# Mutating a nanobody against a PPOX class F420-dependent oxidoreductase

The target is a PPOX class F420-dependent oxidoreductase from Chloroflexota.

Target sequence: MAGHGPARFSETVRRFLEASRVPGILATVGRSGGPVTSAVWFALAGDTILVSTPAEGTKARNVRADGRVSFIVDSKERPYHGVAIEGVATIVDDADLRQWRTIARRYLGDDVSPEMRTRAESGARAIIEVVPHRVRTWNLPDTE

Starting nanobody, numbered sequentially along the chain: EVQLVESGGGLVQAGGSLRLSCVASGISISGNLQAWYRQPPGNERDWVATIPPVGSWSADSVKGRFTVSRDNAKNTLYLQMNSLEPEDTATYYCWDHKNKIWGQGTLVTVSS

Backbone model:
């Protein structure tokens, strides 16, 4: 009995996402119904995307009101390639900062300073969890 | 034991309606994200609809015809399917994201 998520990432897509250290672009639906984009750090968790954000920030508020999201990770060097994800997101608390630490370490490694930890601890953090339902690629092999 | 069990599938003529149910056991669906998917014969599983704690969203191919809903008291997810077309023929599956489980599926056959 397979426990795979609905939008199973191919091995090629998974490797690209796990190796990327470039901020992704998250689109949320704003209060007027228009798109709002943000550059975000992310991590891959199984078949979902995790993004850390201030719990009372615009991204968190948008997702709570309308869970539709789009998310892109691309290369910033030639040859240009990337992954685009459509999904529905939910918000979960990250009171112990476990997910924040995982995400921060991906981008900063051992450079996550005590000062950064203190800033994260001084405010409430939330995790946007994107549950994909469509994955598109360009210039990546699309294997199943 | 934790499981999802779909029911309500069957044979229906084009233009008809069906209501699918997905009953959860051993877990609560309240406050969580669930989804419906379908697998047409010989094809890959396609997204139909997603229902997070607030709101619901459907694939363009079923928008306006299918409605997903949840009854927390009955621990049951529903898919109301109206104006059915032969292209809607598929095995329909429910998914619970929190527990990472699929149902066993219920077959819907739409004849012309």

All structures, and all judgments of whether a mutation strengthens, weakens or preserves binding, are computed rather than measured.

## H97G

Introducing H97G greatly decreases predicted affinity relative to the reference, the best design so far, which here is the starting nanobody. In the binder's CDR3, H97 hydrogen-bonds to target E129 and packs against E129 and V131. Glycine has no side chain to do either. Binder K100 gains a salt bridge to E129 and binder W95 reaches V131, but these apparently cannot compensate, so H97 stays.

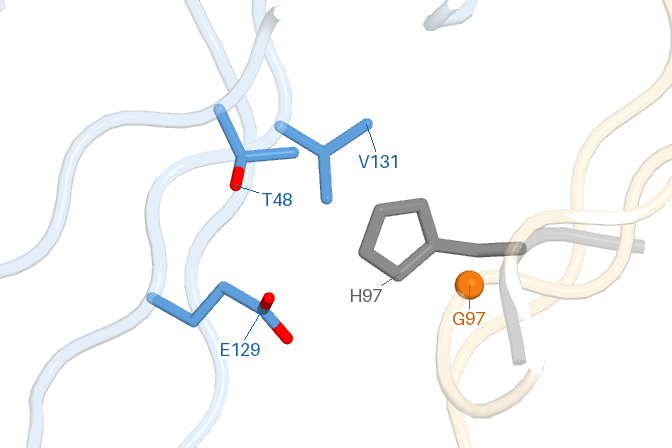
H97G beside target T48, E129 and V131, with the old side chain in gray, the new residue in orange and the target in blue. The close-ups each come from a single predicted structure, whose polar contacts are dashed; some don't hold up in repeat predictions, and the text doesn't count them.

## W95P

The W95P mutant is predicted to bind far more weakly than the reference and is dropped. The CDR3 tryptophan lies against H4, G5 and P6 in the target's N-terminal loop. Proline removes that broad ring and constrains the backbone. Either could matter, but the mutant cannot be placed reliably on the target.

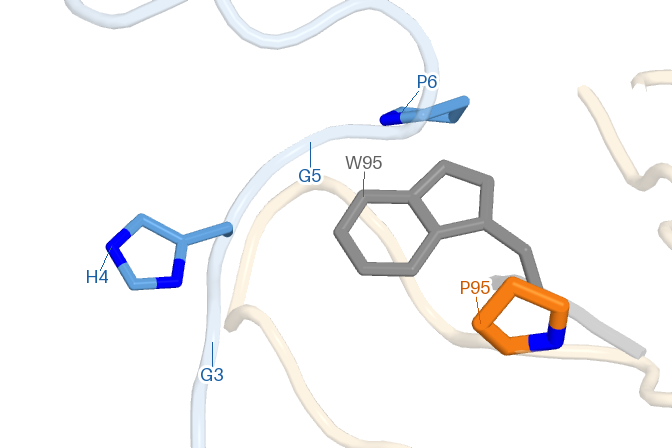
W95P superimposed on the reference pose, beside target G3, H4, G5 and P6.

## L33W

The prediction for L33W is a large loss of binding. In CDR1, L33 rests on the target's strand residues V88, T90 and V131. Tryptophan is also hydrophobic but may be too bulky for this patch, although no dependable complex is available to confirm this. Leucine is retained.

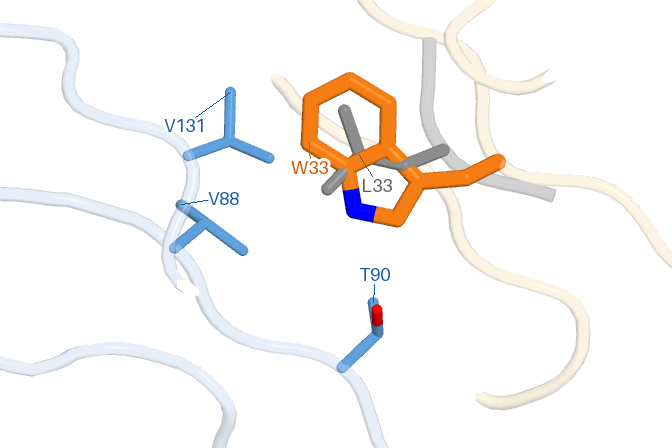
L33W beside target V88, T90 and V131.

## L33Q + T50V + P53E

The computed effect of L33Q + T50V + P53E is strongly negative, and none is kept. Glutamine brings a polar amide to leucine's largely nonpolar site. In CDR2, valine removes the hydroxyl of T50, which meets target V88, while glutamate adds charge where P53 grazes target T90. The new contacts are uncertain, and the three effects cannot be separated.

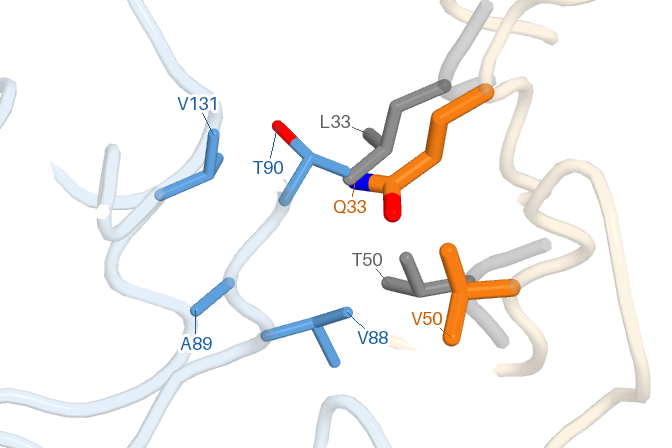
L33Q and T50V beside target V88, A89, T90 and V131.

## L33D + P52S + V54T

With L33D + P52S + V54T, the binder is expected to bind much less tightly, so the reference stands. All three positions become more polar: L33 and P52 normally contact target V88, and V54 brushes target R64. Burying aspartate would plausibly be costly, but with three mutations and no settled binding mode, the cause remains open.

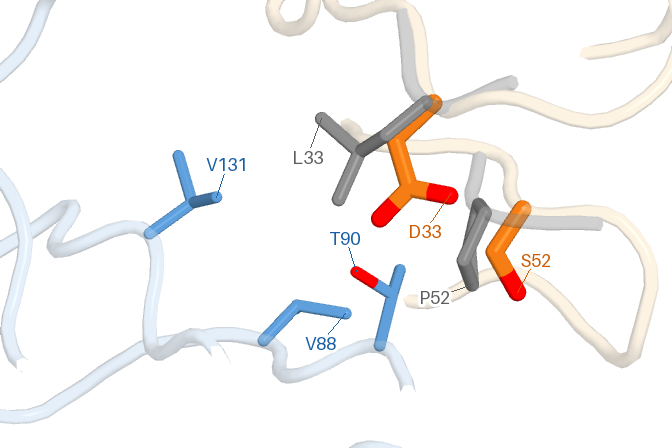
L33D and P52S superimposed on the reference pose, beside target V88, T90 and V131.

## L33N

The modelled interface of L33N is likely much worse than that of the reference, and the mutation is discarded. Asparagine is close to leucine in size, yet the mutant finds no convincing position on the target. This suggests that target V88, T90 and V131 need a nonpolar partner as well as one that fits.

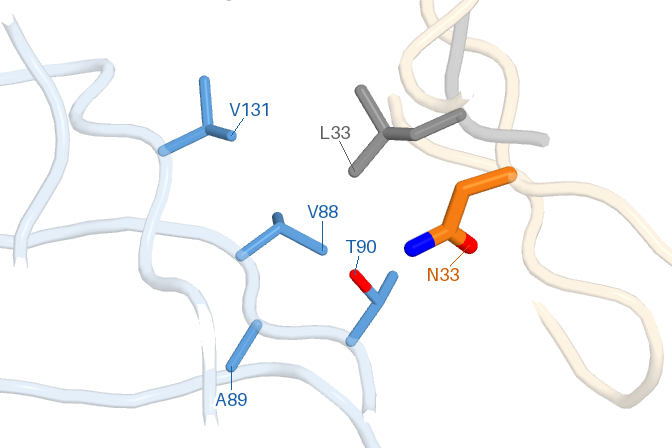
L33N beside target V88, A89, T90 and V131.

## T50M + W57F + W95N

Introducing T50M + W57F + W95N sharply lowers predicted affinity, and the set is dropped. Methionine lengthens a side chain facing target V88. Phenylalanine shrinks the CDR2 ring that covers target D66, R68 and V88, and asparagine removes the ring against the target's N-terminal loop. Any of these could contribute, and the resulting geometry is unresolved.

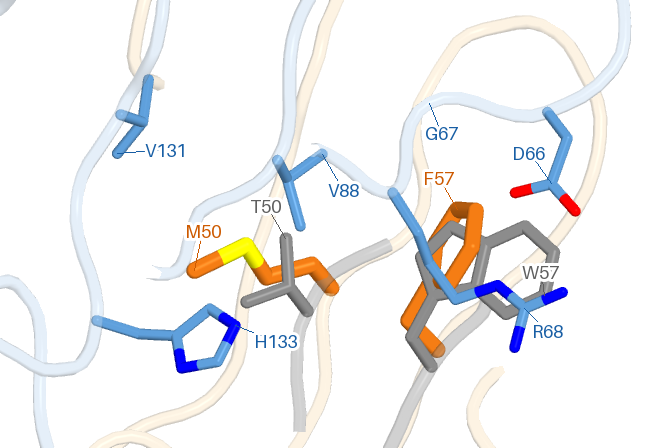
W57F and T50M beside target D66, G67, R68, V88, V131 and H133.

## L33W + W95F + K100N

The L33W + W95F + K100N mutant is predicted to bind far more weakly and is set aside. It enlarges the side chain facing the target strands, shrinks the one on the N-terminal loop, and replaces a CDR3 lysine that skims target G3 and E129. No reliable complex emerges. Since L33W is damaging alone, the result says little about its companions.

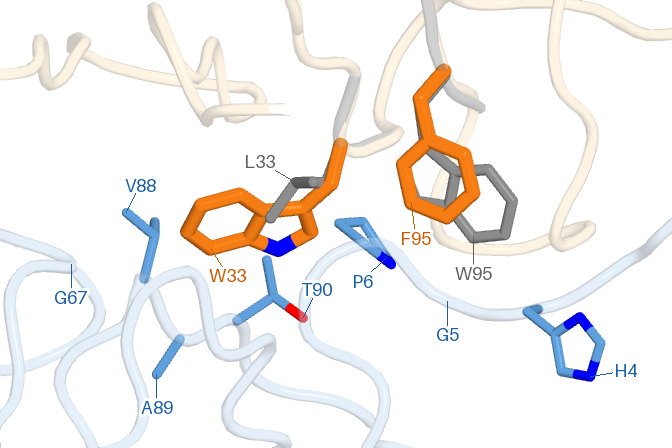
L33W and W95F superimposed on the reference pose, near target H4 to P6, G67 and V88 to T90.

## W95F

For W95F alone, the prediction is a large loss. Phenylalanine preserves aromatic character, but the binder's placement becomes uncertain. Together with W95P, this suggests that target H4, G5 and P6 need the full breadth of the indole ring. W95 stays.

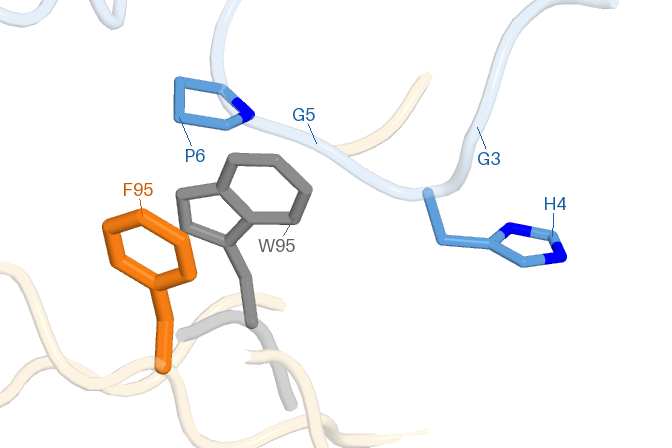
W95F beside target G3, H4, G5 and P6.

## P52T

The predicted effect of P52T on binding is positive, and this mutant becomes the reference. Proline packs against target V88, whereas threonine only grazes V88 and T90. The added contacts lie elsewhere: binder R45 and Y93 meet target M1, and binder H97 meets target T48. Replacing the rigid proline may let CDR2 and the whole binder settle differently, since local packing does not explain the gain.

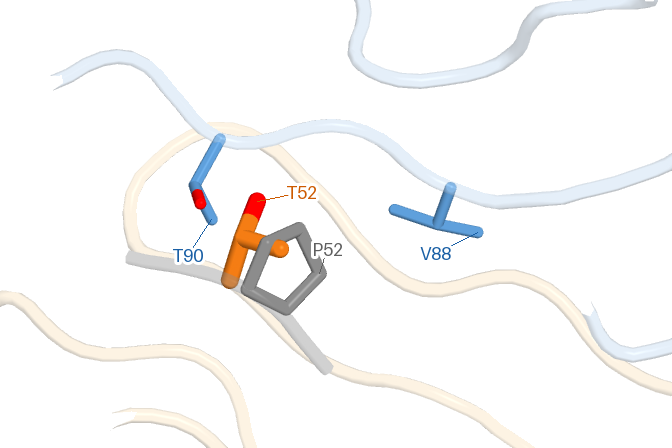
P52T beside target V88 and T90.

## L33W + T50Y + T52A

With L33W + T50Y + T52A, the modelled binder holds the target much less tightly, and the P52T reference remains. Two large rings replace smaller side chains around target V88, while alanine trims the newly acquired threonine. Crowding is plausible, but there is no trustworthy structure to show it.

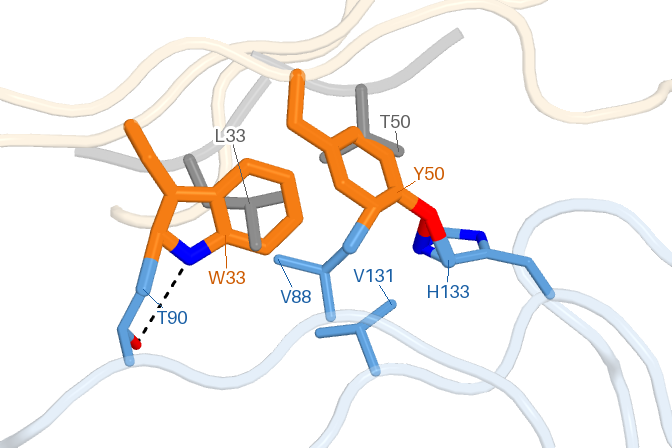
L33W and T50Y beside target V88, T90, V131 and H133.

## W57Y

The computed interface of W57Y is likely about as good as that of the reference. Tryptophan covers target D66, G67, R68 and V88. Tyrosine gives up packing against D66 but keeps the rest and hydrogen-bonds to the G67 backbone. The exchange seems even, and W57 is kept.

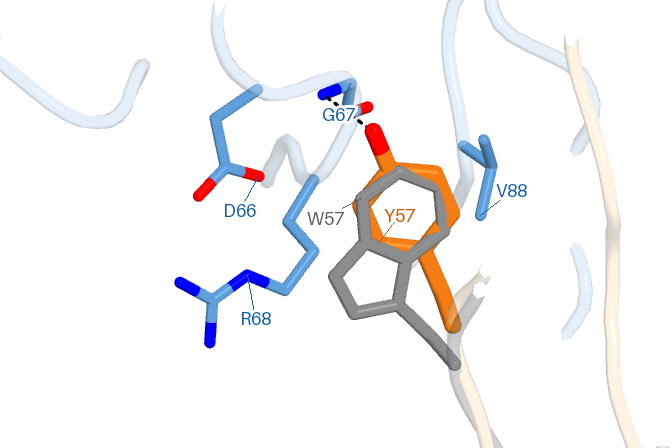
W57Y beside target D66, G67, R68 and V88.

## L33Y

Introducing L33Y greatly reduces predicted affinity, so leucine stays. Tyrosine still contacts target V88, T90 and V131, although binder H97 loses its packing against target T48. These contacts hardly explain so large a drop. As with tryptophan, the ring may reach the same partners while fitting them less well.

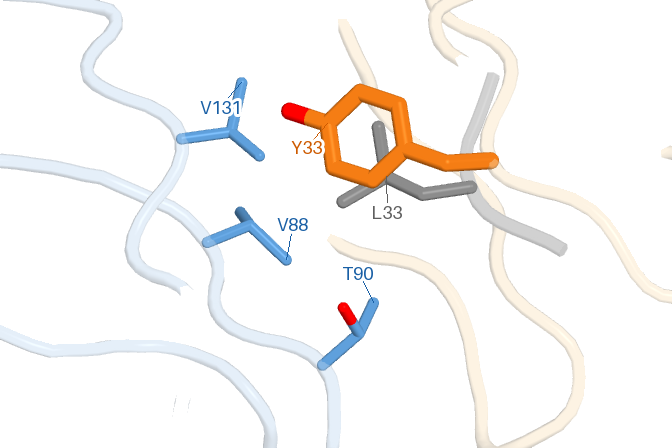
L33Y beside target V88, T90 and V131.

## V54Y

The V54Y mutant is predicted to bind more strongly than the reference. In CDR2, valine only brushes target V63, R64, A65 and G67, whereas tyrosine packs against the helical residue R64. An aromatic face suits arginine's long chain and flat guanidinium group, which may explain the gain even though binder Y93 loses contact with target M1. V54Y joins P52T in the reference.

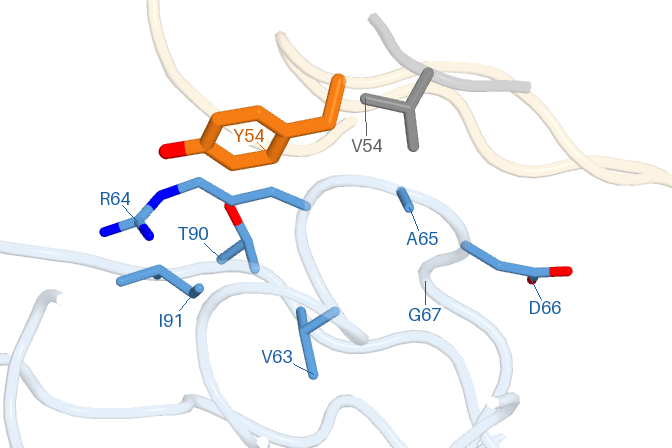
V54Y beside target V63 to G67, T90 and I91.

## S28T + P53K + K100N

The prediction for S28T + P53K + K100N is a gain, and all three enter the reference. Where P53 merely grazes target T90, K53 hydrogen-bonds to the backbone of target I91. Binder position 28 makes no lasting contact before or after, and position 100 shifts its light contact from target T48 to G3, H4 and G5.

Elsewhere, binder T52, Y54 and W95 gain packing against target T90, I91 and V131, respectively. Binder L33 loses target V88, W95 loses target H4, and H97 loses its hydrogen bond to target E129. The new backbone bond is a plausible contributor, but no mutant isolates it.

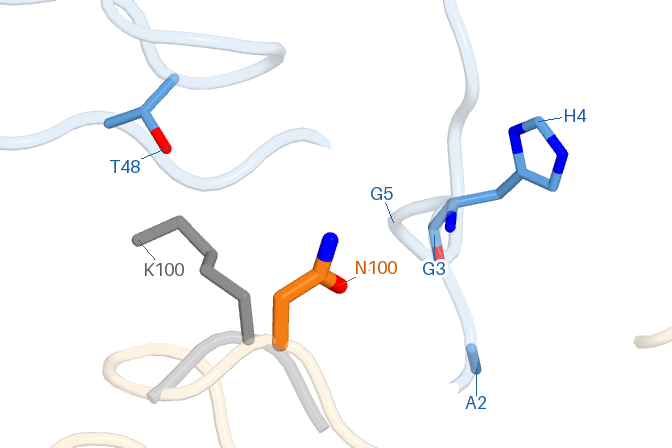
K100N beside target A2, G3, H4, G5 and T48.

## W57Y + S58P + N100S

The computed effect of W57Y + S58P + N100S is roughly neutral, leaving the reference unchanged. Tyrosine covers the same four target residues as W57, trading a hydrogen bond to target D66 for one to the G67 backbone. Binder position 58 has no steady contact either way, and S100 loses the light touch on the N-terminal loop. Binder H97 regains its bond to target E129 without an overall benefit.

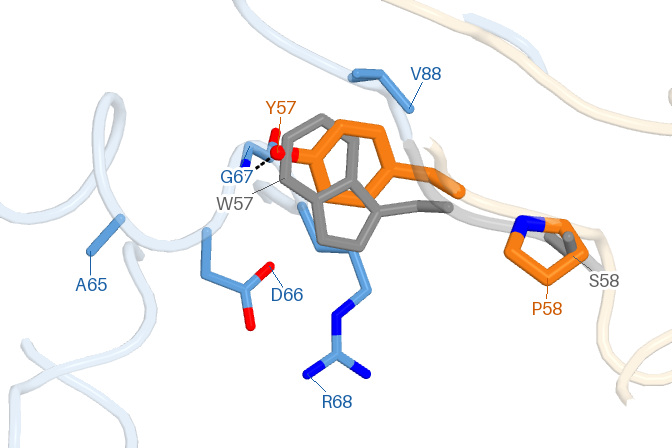
W57Y and S58P near target A65, D66, G67, R68 and V88.

## S28T + P52T + P53K + V54Y + K100N

The best design carries these five mutations. It is predicted to bind far better than the starting nanobody, and its interface is modelled with confidence.

Final sequence: EVQLVESGGGLVQAGGSLRLSCVASGITISGNLQAWYRQPPGNERDWVATITKYGSWSADSVKGRFTVSRDNAKNTLYLQMNSLEPEDTATYYCWDHKNNIWGQGTLVTVSS

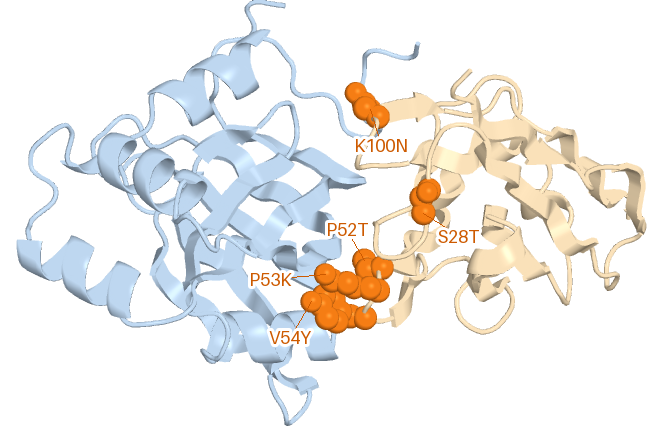
The final complex, with the target in pale blue, the binder in pale orange and the side chains that differ from the start as orange spheres.

## What this target wants from a binder

The predictions favor a medium-sized aliphatic side chain at binder position 33, with leucine against target T90 and V131, and tryptophan at 95 against target G5, P6 and V131. They also favor keeping H97, which packs against V131 and, in the final model, hydrogen-bonds to target T48.

In CDR2, they favor threonine at 52 beside target T90 and tyrosine at 54 against target R64 and I91. Either tryptophan or tyrosine suits position 57, over target D66 to R68 and V88. Lysine at 53 reaches the target backbone, though its benefit is seen only in combination. Binder T50 on target V88 and the framework contacts (Y37 on target P6, W47 on target H133, W102 on target H4 and P6) complete the interface but are not tested individually.

The predictions argue against aromatic or polar residues at 33, smaller replacements for W95, and removal of the H97 side chain.